Designing a nanobody against TrbC

This site on TrbC, a type-F conjugative transfer pilin assembly protein from Glaesserella parasuis, mixes nonpolar and charged side chains across helices and loops. Covering nonpolar surface releases water favourably, whereas burying a charge without a partner is costly, and a binder has to balance the two. All structures and binding outcomes here are inferred by computation, not observed in experiments.

The target sequence is: MSSSVYAKEFKATEPLNLSENEMAYFVSFSIPEQQIVTLIKAAERRNIPIYLNGLVKNDMGATAKAILYLAQKYDIKGVLVDPVRFQHYGINAVPALVKKCGDKFDLVVGNVDIDYALELIRTEGDCK

The starting nanobody (VHH) is: EVQLVESGGGLVQAGGSLRLSCVASGITFGDHFLAWYRQPPGNERDWVATIWGGTIDYADSVKGRFTVSRDNAKNTLYLQMNSLEPEDTATYYCWDEAAKIWGQGTLVTVSS

Co-folded model of the target and the binder:
Amino acid sequence: MSSSVYAKEFKATEPLNLSENEMAYFVSFSIPEQQIVTLIKAAERRNIPIYLNGLVKNDMGATAKAILYLAQKYDIKGVLVDPVRFQHYGINAVPALVKKCGDKFDLVVGNVDIDYALELIRTEGDCK
Amino acid sequence: EVQLVESGGGLVQAGGSLRLSCVASGITFGDHFLAWYRQPPGNERDWVATIWGGTIDYADSVKGRFTVSRDNAKNTLYLQMNSLEPEDTATYYCWDEAAKIWGQGTLVTVSS
């Protein structure tokens, strides 16, 4: 699947209080374990926060257990469940990388290396 | 066509056992996050169990009585249900998180 950068602007009435500049990496349990661990570790090495959408029907018991498993087995520490950020950035497919700059953000969707996603933003994005 | 088909439901007396199967076609389960849910009559779907990579997790109400497993060669997810109680009466559904699809369900009725 090819990857593309999508430049977008925020609506003036959005309620989420975000820093002026952030990067956010989005994953979900639709990604197989071996693959999700690789992606999370790559984002952790770059100090990019990692956000999950919860499991089916937002079952937090099942979601919490899966996160605990990853933490214990792979020493993963920086994963948060934040469906509001998914909605805010319009994340409909994972993995996805967001780089926000002020009122704008770039979005890269697809199973690509995070360094390649950052390079796409640098060359084609609004938030270089 | 992508499809999950559950089977193995039926009428069983309390204390009995059933084994449910969920066979996938059009996709390969592989290492997908798979789950069993159940919907008691007149109620919402409740989580029962998950299997993903190296972890298997159960709802407290079924822990110790139910066992989930998968056979990737047969593209099949199983739920072994032992020591069944009337409260286990429900339609049981298979879910594939990667494919975002449900099966059609299989009815389990546990009589007192």

Numbering runs sequentially along each chain and follows no antibody scheme. At the start, the binder's Trp52, in the CDR2 loop, lies against target Phe29, Pro32, Glu33, Ile36 and Leu70. Binder Phe33 in CDR1 and Glu97 in CDR3 both meet target Phe29 and Leu55, while binder Tyr37, Trp95 and Trp102 gather around target Val56. Each candidate carries substitutions in the best binder so far, called the incumbent.

1. Does changing Phe33 to Trp, Thr50 to Tyr and Gly53 to Tyr favour binding or disfavour it? It strongly disfavours predicted binding. In the incumbent, Phe33 rests on target Phe29 and Leu55, while Thr50 and Gly53 in CDR2 only graze target Ala62 and Glu33, respectively. The candidate cannot be placed reliably on the target. Three enlargements may overcrowd the interface, though none can be blamed individually. The starting design stays.

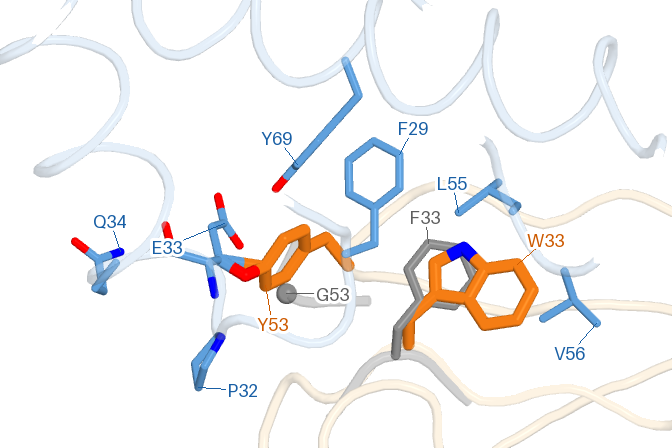
Phe33 to Trp and Gly53 to Tyr near target Phe29, Glu33, Leu55 and Tyr69, with old side chains in gray, new ones in orange and target residues in blue. Only one of the repeated predictions is pictured each time, with dashes for its possible hydrogen bonds; the discussion ignores those that don't recur across predictions.

2. Does changing Asp31 to Trp, Phe33 to Tyr and Trp52 to Lys make the association less stable? Yes, the modelled association becomes far less stable. Asp31 in CDR1 originally touches target Pro32, and Trp52 covers a largely nonpolar patch. No dependable arrangement emerges for the candidate. A charge in place of that broad ring is a plausible cause, but the other substitutions may contribute, and all are discarded.

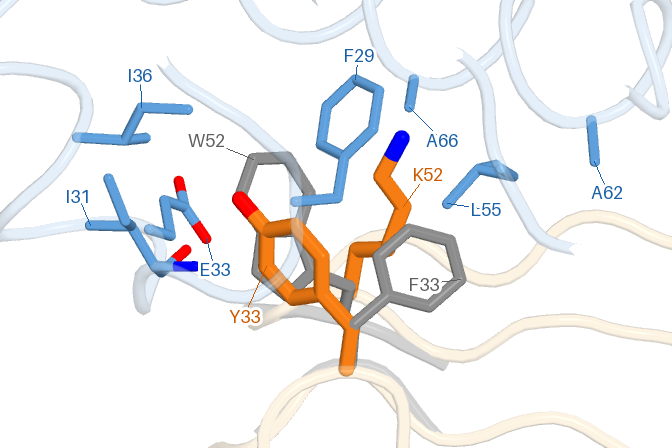
Trp52 to Lys and Phe33 to Tyr, overlaid on the incumbent's pose, near target Phe29, Ile36 and Leu55.

3. Does Tyr58 to Phe disrupt the binder's association with the target? No, predicted association is essentially unaffected. This CDR2 residue hydrogen-bonds to target Lys65 through its backbone both before and after, which suggests that the side-chain hydroxyl adds little. With nothing gained, the incumbent stays.

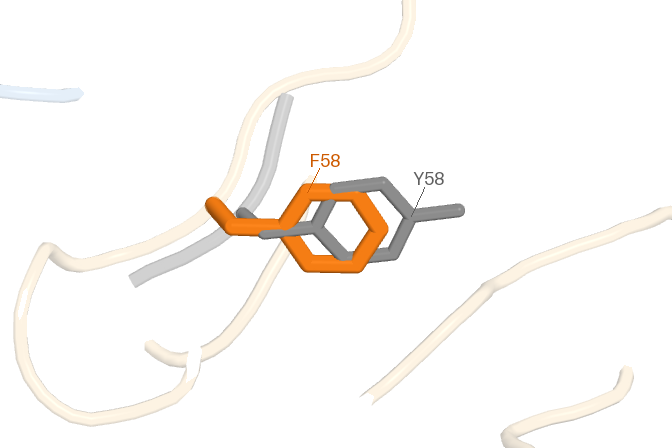
Tyr58 to Phe, with no target residue near enough to be drawn.

4. Would you expect Thr55 to Leu to destabilise the complex? No, the complex is predicted to be greatly stabilised. Thr55 in CDR2 touches only target Tyr69, whereas leucine reaches target Ala66 as well and adds a backbone hydrogen bond to Tyr69. The longer, nonpolar side chain probably covers this helix face better. Elsewhere, binder Trp52 gains a hydrogen bond to the backbone of target Ile31, and binder Asp57 a salt bridge to target Lys65, although binder Lys63 now brings a like charge near that lysine. This candidate becomes the incumbent.

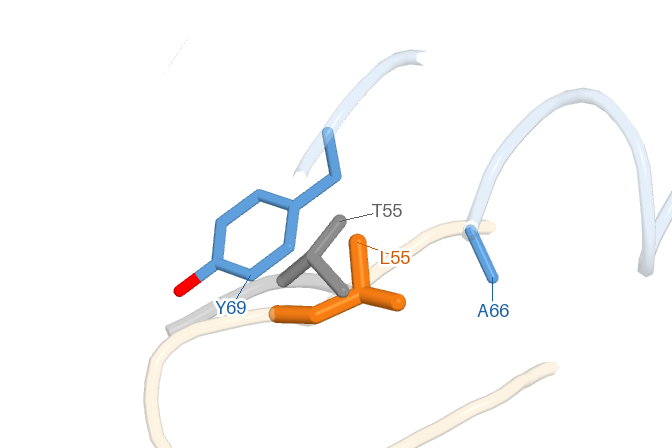
Thr55 to Leu beside target Ala66 and Tyr69.

5. Does changing Asp31 to Ser, Trp52 to Phe and Tyr58 to Val favour binding or disfavour it? It disfavours binding in the model. Phe52 keeps target Phe29, Glu33 and Leu70 and picks up Tyr69, but loses Pro32 and Ile36, and it has no ring NH to donate to Ile31. Ser31 only brushes the target, and Val58 makes no lasting contact. The smaller ring may explain part of the loss, but its effect is not isolated. The incumbent is retained.

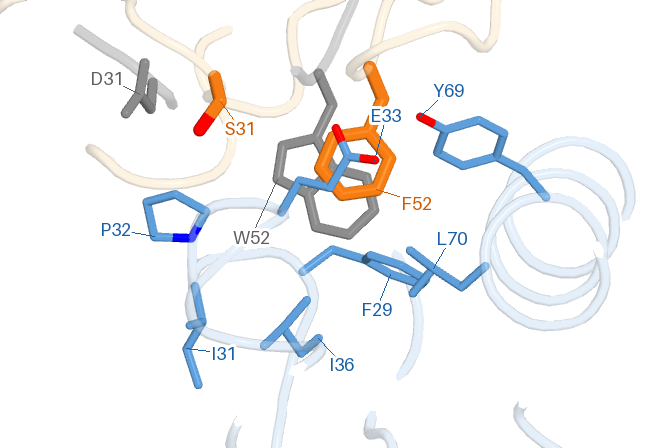
Trp52 to Phe and Asp31 to Ser near target Phe29, Ile31, Pro32, Ile36 and Tyr69.

6. Does changing Phe33 to Glu, Asp57 to Ala and Tyr58 to Phe make the association less stable? Yes, its computed stability falls sharply. The new glutamate hardly reaches target Phe29 and gives up target Leu55. Ala57 in CDR2 still touches target Lys65 but cannot form a salt bridge, and binder Tyr37 loses its hold on target Val56. A carboxylate facing nonpolar side chains is a likely liability, though it is not tested alone. The candidate is set aside.

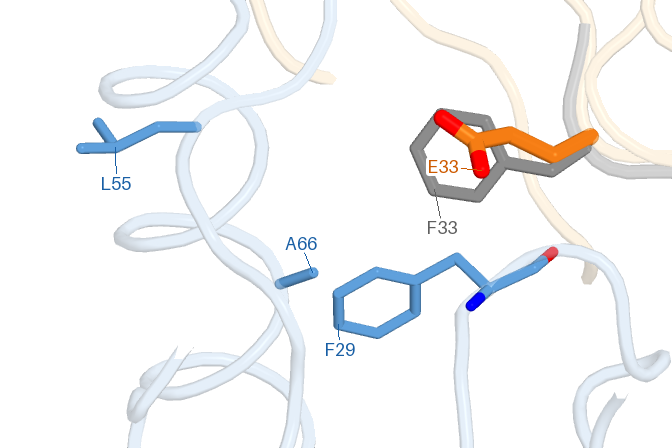
Phe33 to Glu near target Phe29, Leu55 and Ala66.

7. Does changing Phe33 to Trp, Gly54 to Tyr and Trp95 to Met disrupt association? Yes, severe disruption is predicted. In the incumbent, the backbone of Gly54 in CDR2 hydrogen-bonds to target Glu33, and Trp95 in CDR3 lies against target Val56. The candidate has no trustworthy bound structure, so contacts cannot identify the cause. It shares Trp33 with the first candidate, which hints at excess bulk there without proving it. The incumbent stays.

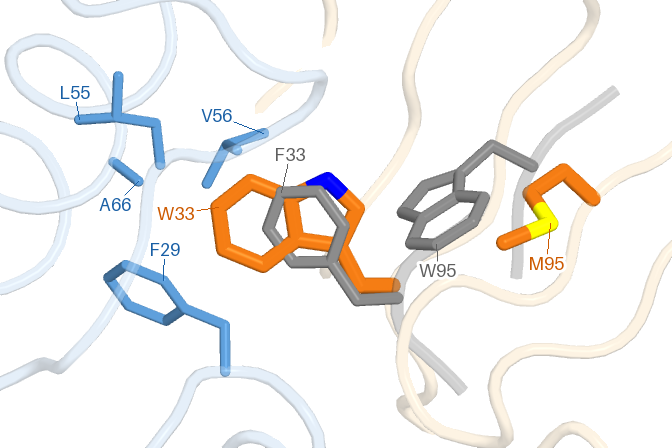
Phe33 to Trp and Trp95 to Met near target Phe29, Leu55 and Val56.

8. Would you expect Phe33 to Tyr, Asp57 to Ser and Tyr58 to Phe to destabilise the complex? No, the modelled complex is stabilised. Tyr33 preserves the contacts with target Phe29 and Leu55. Ser57 touches target Lys65 without the salt bridge, and Phe58 loses the backbone hydrogen bond to it. In exchange, binder Lys63 no longer sits near that positive charge, and framework Trp47 gains contact with target Gly61. Reduced repulsion may help, but no single substitution can take the credit. All three pass into the new incumbent.

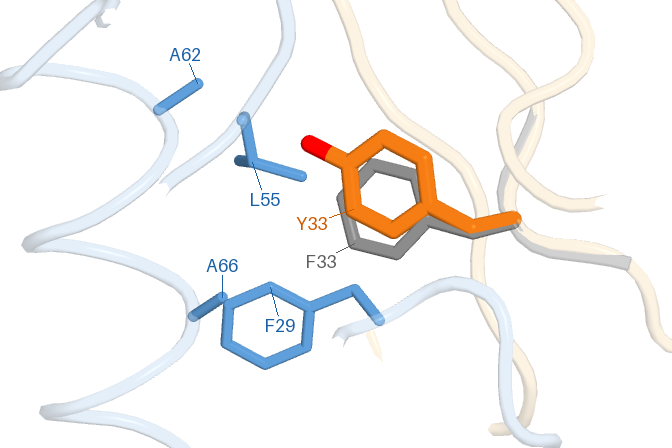
Phe33 to Tyr near target Phe29, Leu55, Ala62 and Ala66.

9. Does Ser57 to Tyr favour binding or disfavour it? It is predicted to disfavour binding heavily. Tyrosine keeps serine's contact with target Lys65, reaches target Ala62 and hydrogen-bonds to that alanine's backbone. However, binder Leu55 loses target Ala66, so the ring may win its contacts at a neighbour's expense. Ser57 stays.

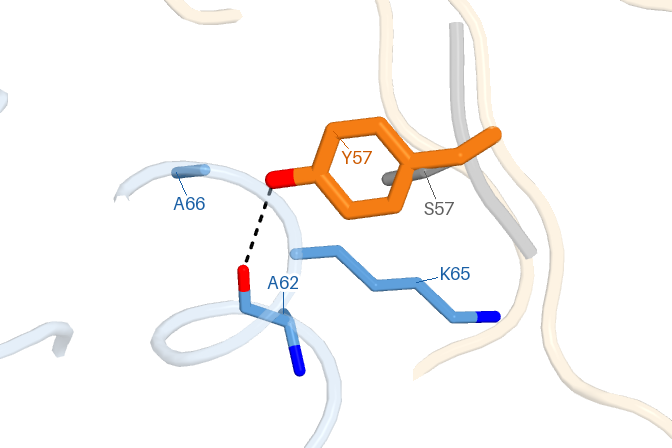
Ser57 to Tyr beside target Ala62, Lys65 and Ala66.

10. Does Tyr33 to Leu make the association less stable? No, computed stability is about the same. Leucine covers target Phe29 and Leu55 as tyrosine does, suggesting that nonpolar contact matters more here than aromaticity. Binder Arg45 and Glu97 lose touch with target Lys57 and Ser30, respectively, at little apparent cost. The incumbent keeps Tyr33.

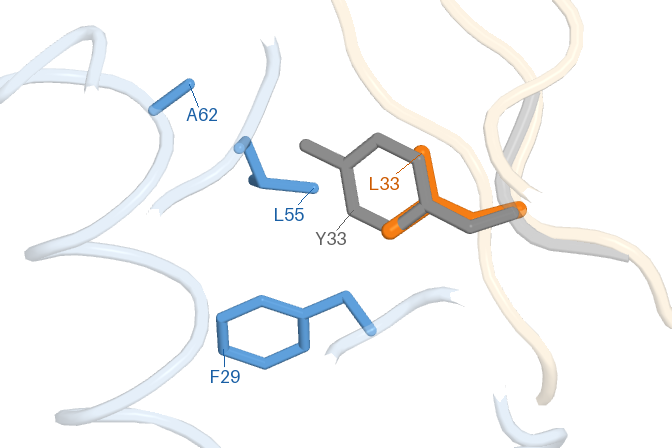
Tyr33 to Leu near target Phe29, Leu55 and Ala62.

11. Does Gly54 to Phe disrupt association? Yes, predicted association weakens. The backbone hydrogen bond to target Glu33 survives, and binder Phe58 gains one to target Lys65, so the contacts do not explain the decline. Perhaps the loop benefits from glycine's conformational freedom, while the ring finds nothing to cover. Gly54 is retained.

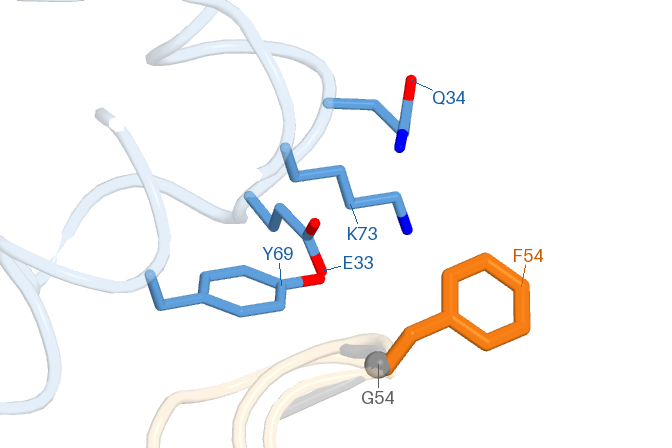
Gly54 to Phe near target Glu33, Gln34, Tyr69 and Lys73.

12. Would you expect Gly53 to Ser to destabilise the complex? Yes, it is predicted to do so. Where glycine scarcely meets target Glu33, serine presses against it and forms a hydrogen bond. Next door, however, binder Trp52 loses its hydrogen bond to target Ile31 and its contact with Pro32, while gaining Tyr69. The new polar contact seems not to repay this disturbance of the tryptophan, and Gly53 stays.

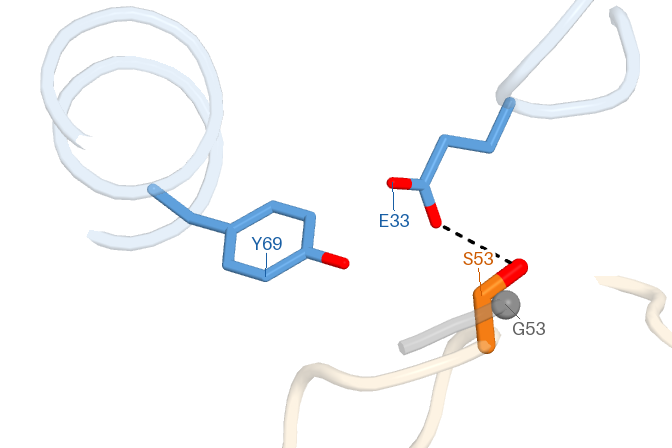
Gly53 to Ser beside target Glu33 and Tyr69.

13. Does Ser57 to Phe favour binding or disfavour it? It disfavours modelled binding, though less than tyrosine does. The ring extends beyond serine's contact with target Lys65 to Ala66 and Tyr69, and binder Leu55 again loses Ala66. That shared loss supports the idea that an aromatic residue here competes with the leucine for the helix surface. The incumbent is unchanged.

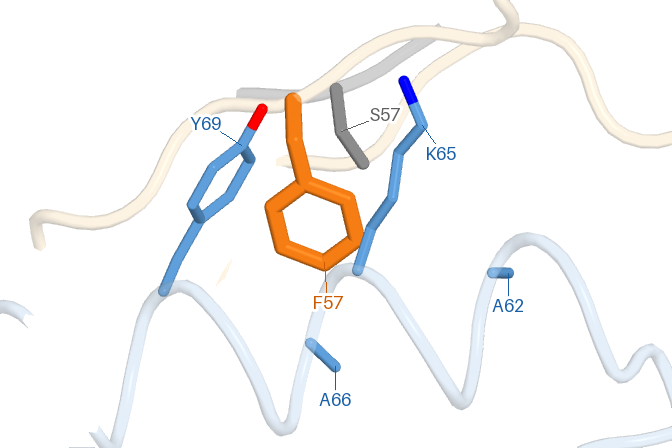
Ser57 to Phe near target Ala62, Lys65, Ala66 and Tyr69.

14. Does Trp52 to Lys make the association less stable? Yes, it is computed to be far less stable. The incumbent's indole spans target Phe29, Pro32, Glu33, Ile36 and Leu70 and donates a hydrogen bond to the Ile31 backbone. With lysine, no convincing binding mode is found. This substitution alone is enough to cause the loss, presumably because a slender, charged chain cannot cover so broad a nonpolar patch. Trp52 stays.

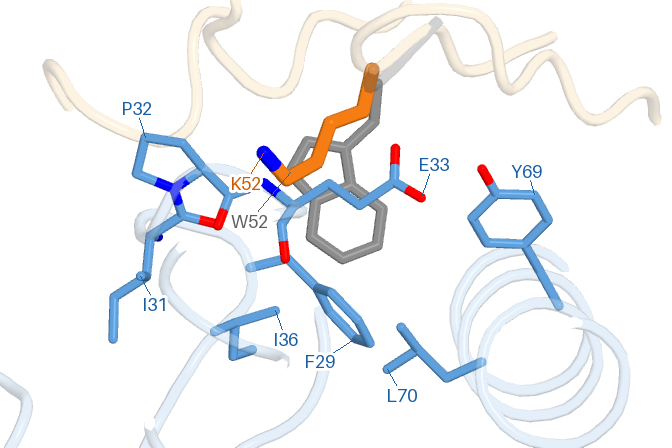
Trp52 to Lys, overlaid on the incumbent's pose, among target Phe29, Ile31, Pro32, Glu33, Ile36 and Leu70.

15. Does changing Trp52 to Glu, Gly54 to Lys and Ser57 to Asn disrupt association? Yes, modelled association is badly disrupted. These CDR2 positions originally engage the nonpolar patch, target Glu33 and target Lys65, respectively, and the candidate's placement is too uncertain to assign new contacts. Another charge in place of Trp52 fits the earlier losses, although the other substitutions may add harm. None is kept.

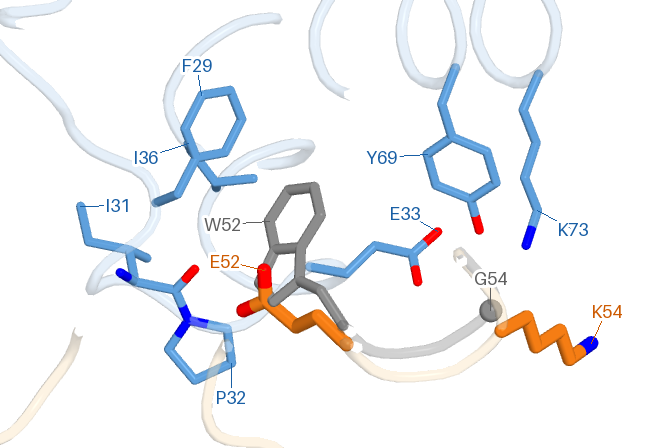
Trp52 to Glu and Gly54 to Lys, overlaid on the incumbent's pose, near target Phe29, Glu33, Ile36 and Tyr69.

16. Would you expect Asp31 to Trp, Tyr33 to Phe and Leu55 to Glu to destabilise the complex? Yes, a large destabilisation is predicted, with no reliable bound arrangement. Phe33 is tolerated in earlier incumbents, so suspicion falls on the added bulk near target Pro32 or on the charge replacing leucine against target Ala66 and Tyr69. These effects cannot be separated. The incumbent stands.

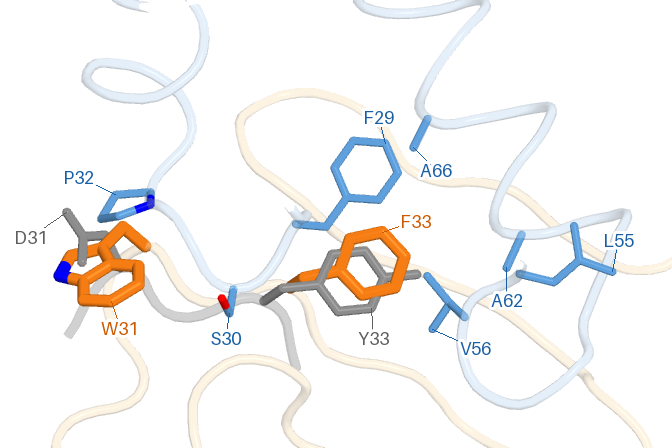
Tyr33 to Phe and Asp31 to Trp near target Phe29, Ser30, Pro32 and Leu55.

17. Does Ser57 to Glu favour binding or disfavour it? Neither, the prediction suggests. Glutamate keeps the contact with target Lys65 and adds a salt bridge, but binder Lys63 again approaches that lysine, and binder Arg45 loses target Lys57. Repulsion and the cost of shedding water may offset the attraction. Ser57 is retained.

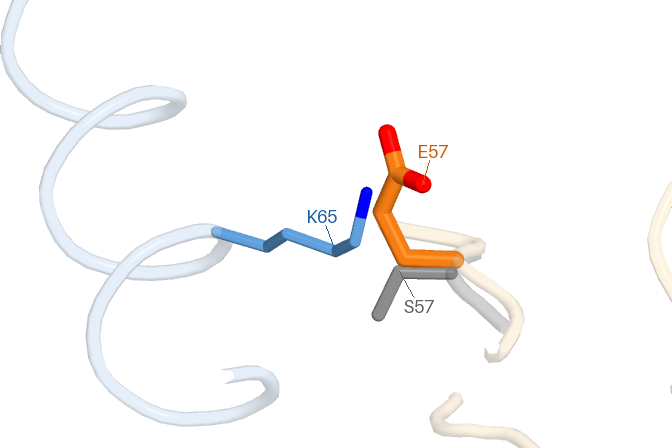
Ser57 to Glu beside target Lys65.

The best design overall is candidate 8, which carries Phe33 to Tyr, Thr55 to Leu, Asp57 to Ser and Tyr58 to Phe. Its interface is modelled with confidence, and its predicted binding is far better than that of the starting nanobody.

Its sequence is: EVQLVESGGGLVQAGGSLRLSCVASGITFGDHYLAWYRQPPGNERDWVATIWGGLISFADSVKGRFTVSRDNAKNTLYLQMNSLEPEDTATYYCWDEAAKIWGQGTLVTVSS

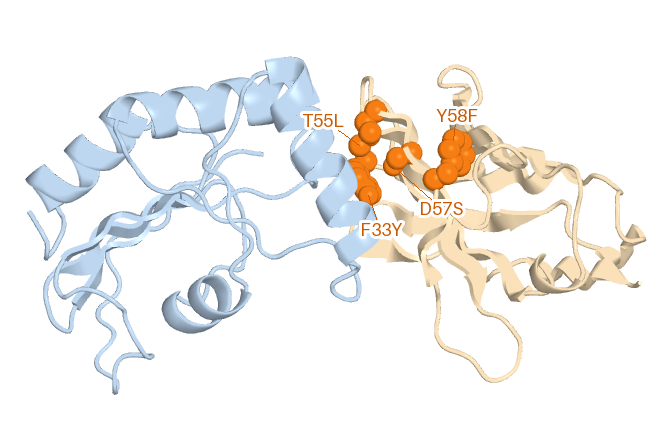
The whole final complex, with the target in pale blue, the binder in pale orange and side chains that differ from the start as orange spheres.

For this target, the predictions favour well-fitted nonpolar contact centred on CDR2. They prefer tryptophan at binder position 52, covering the patch around target Phe29 and Ile36, and leucine at binder position 55, against target Ala66 and Tyr69. Binder position 33 accepts Phe, Tyr or Leu against target Phe29 and Leu55. Around this core, binder Tyr37, Trp95 and Trp102 hold target Val56, Trp47 lies along target Asp59, Gly61, Ala62 and Lys65, and binder Asp60 pairs with that lysine, although none of these supporting residues is tested alone.

The predictions also favour keeping glycine at binder positions 53 and 54, with Ser or Glu at 57 and Tyr or Phe at 58. They argue against a charge at 52 and an aromatic ring at 57 and, less certainly, against glutamate at 33 or 55 and tryptophan at 31 or 33. An extra hydrogen bond is unlikely to pay if it unsettles the binder's Trp52 or Leu55.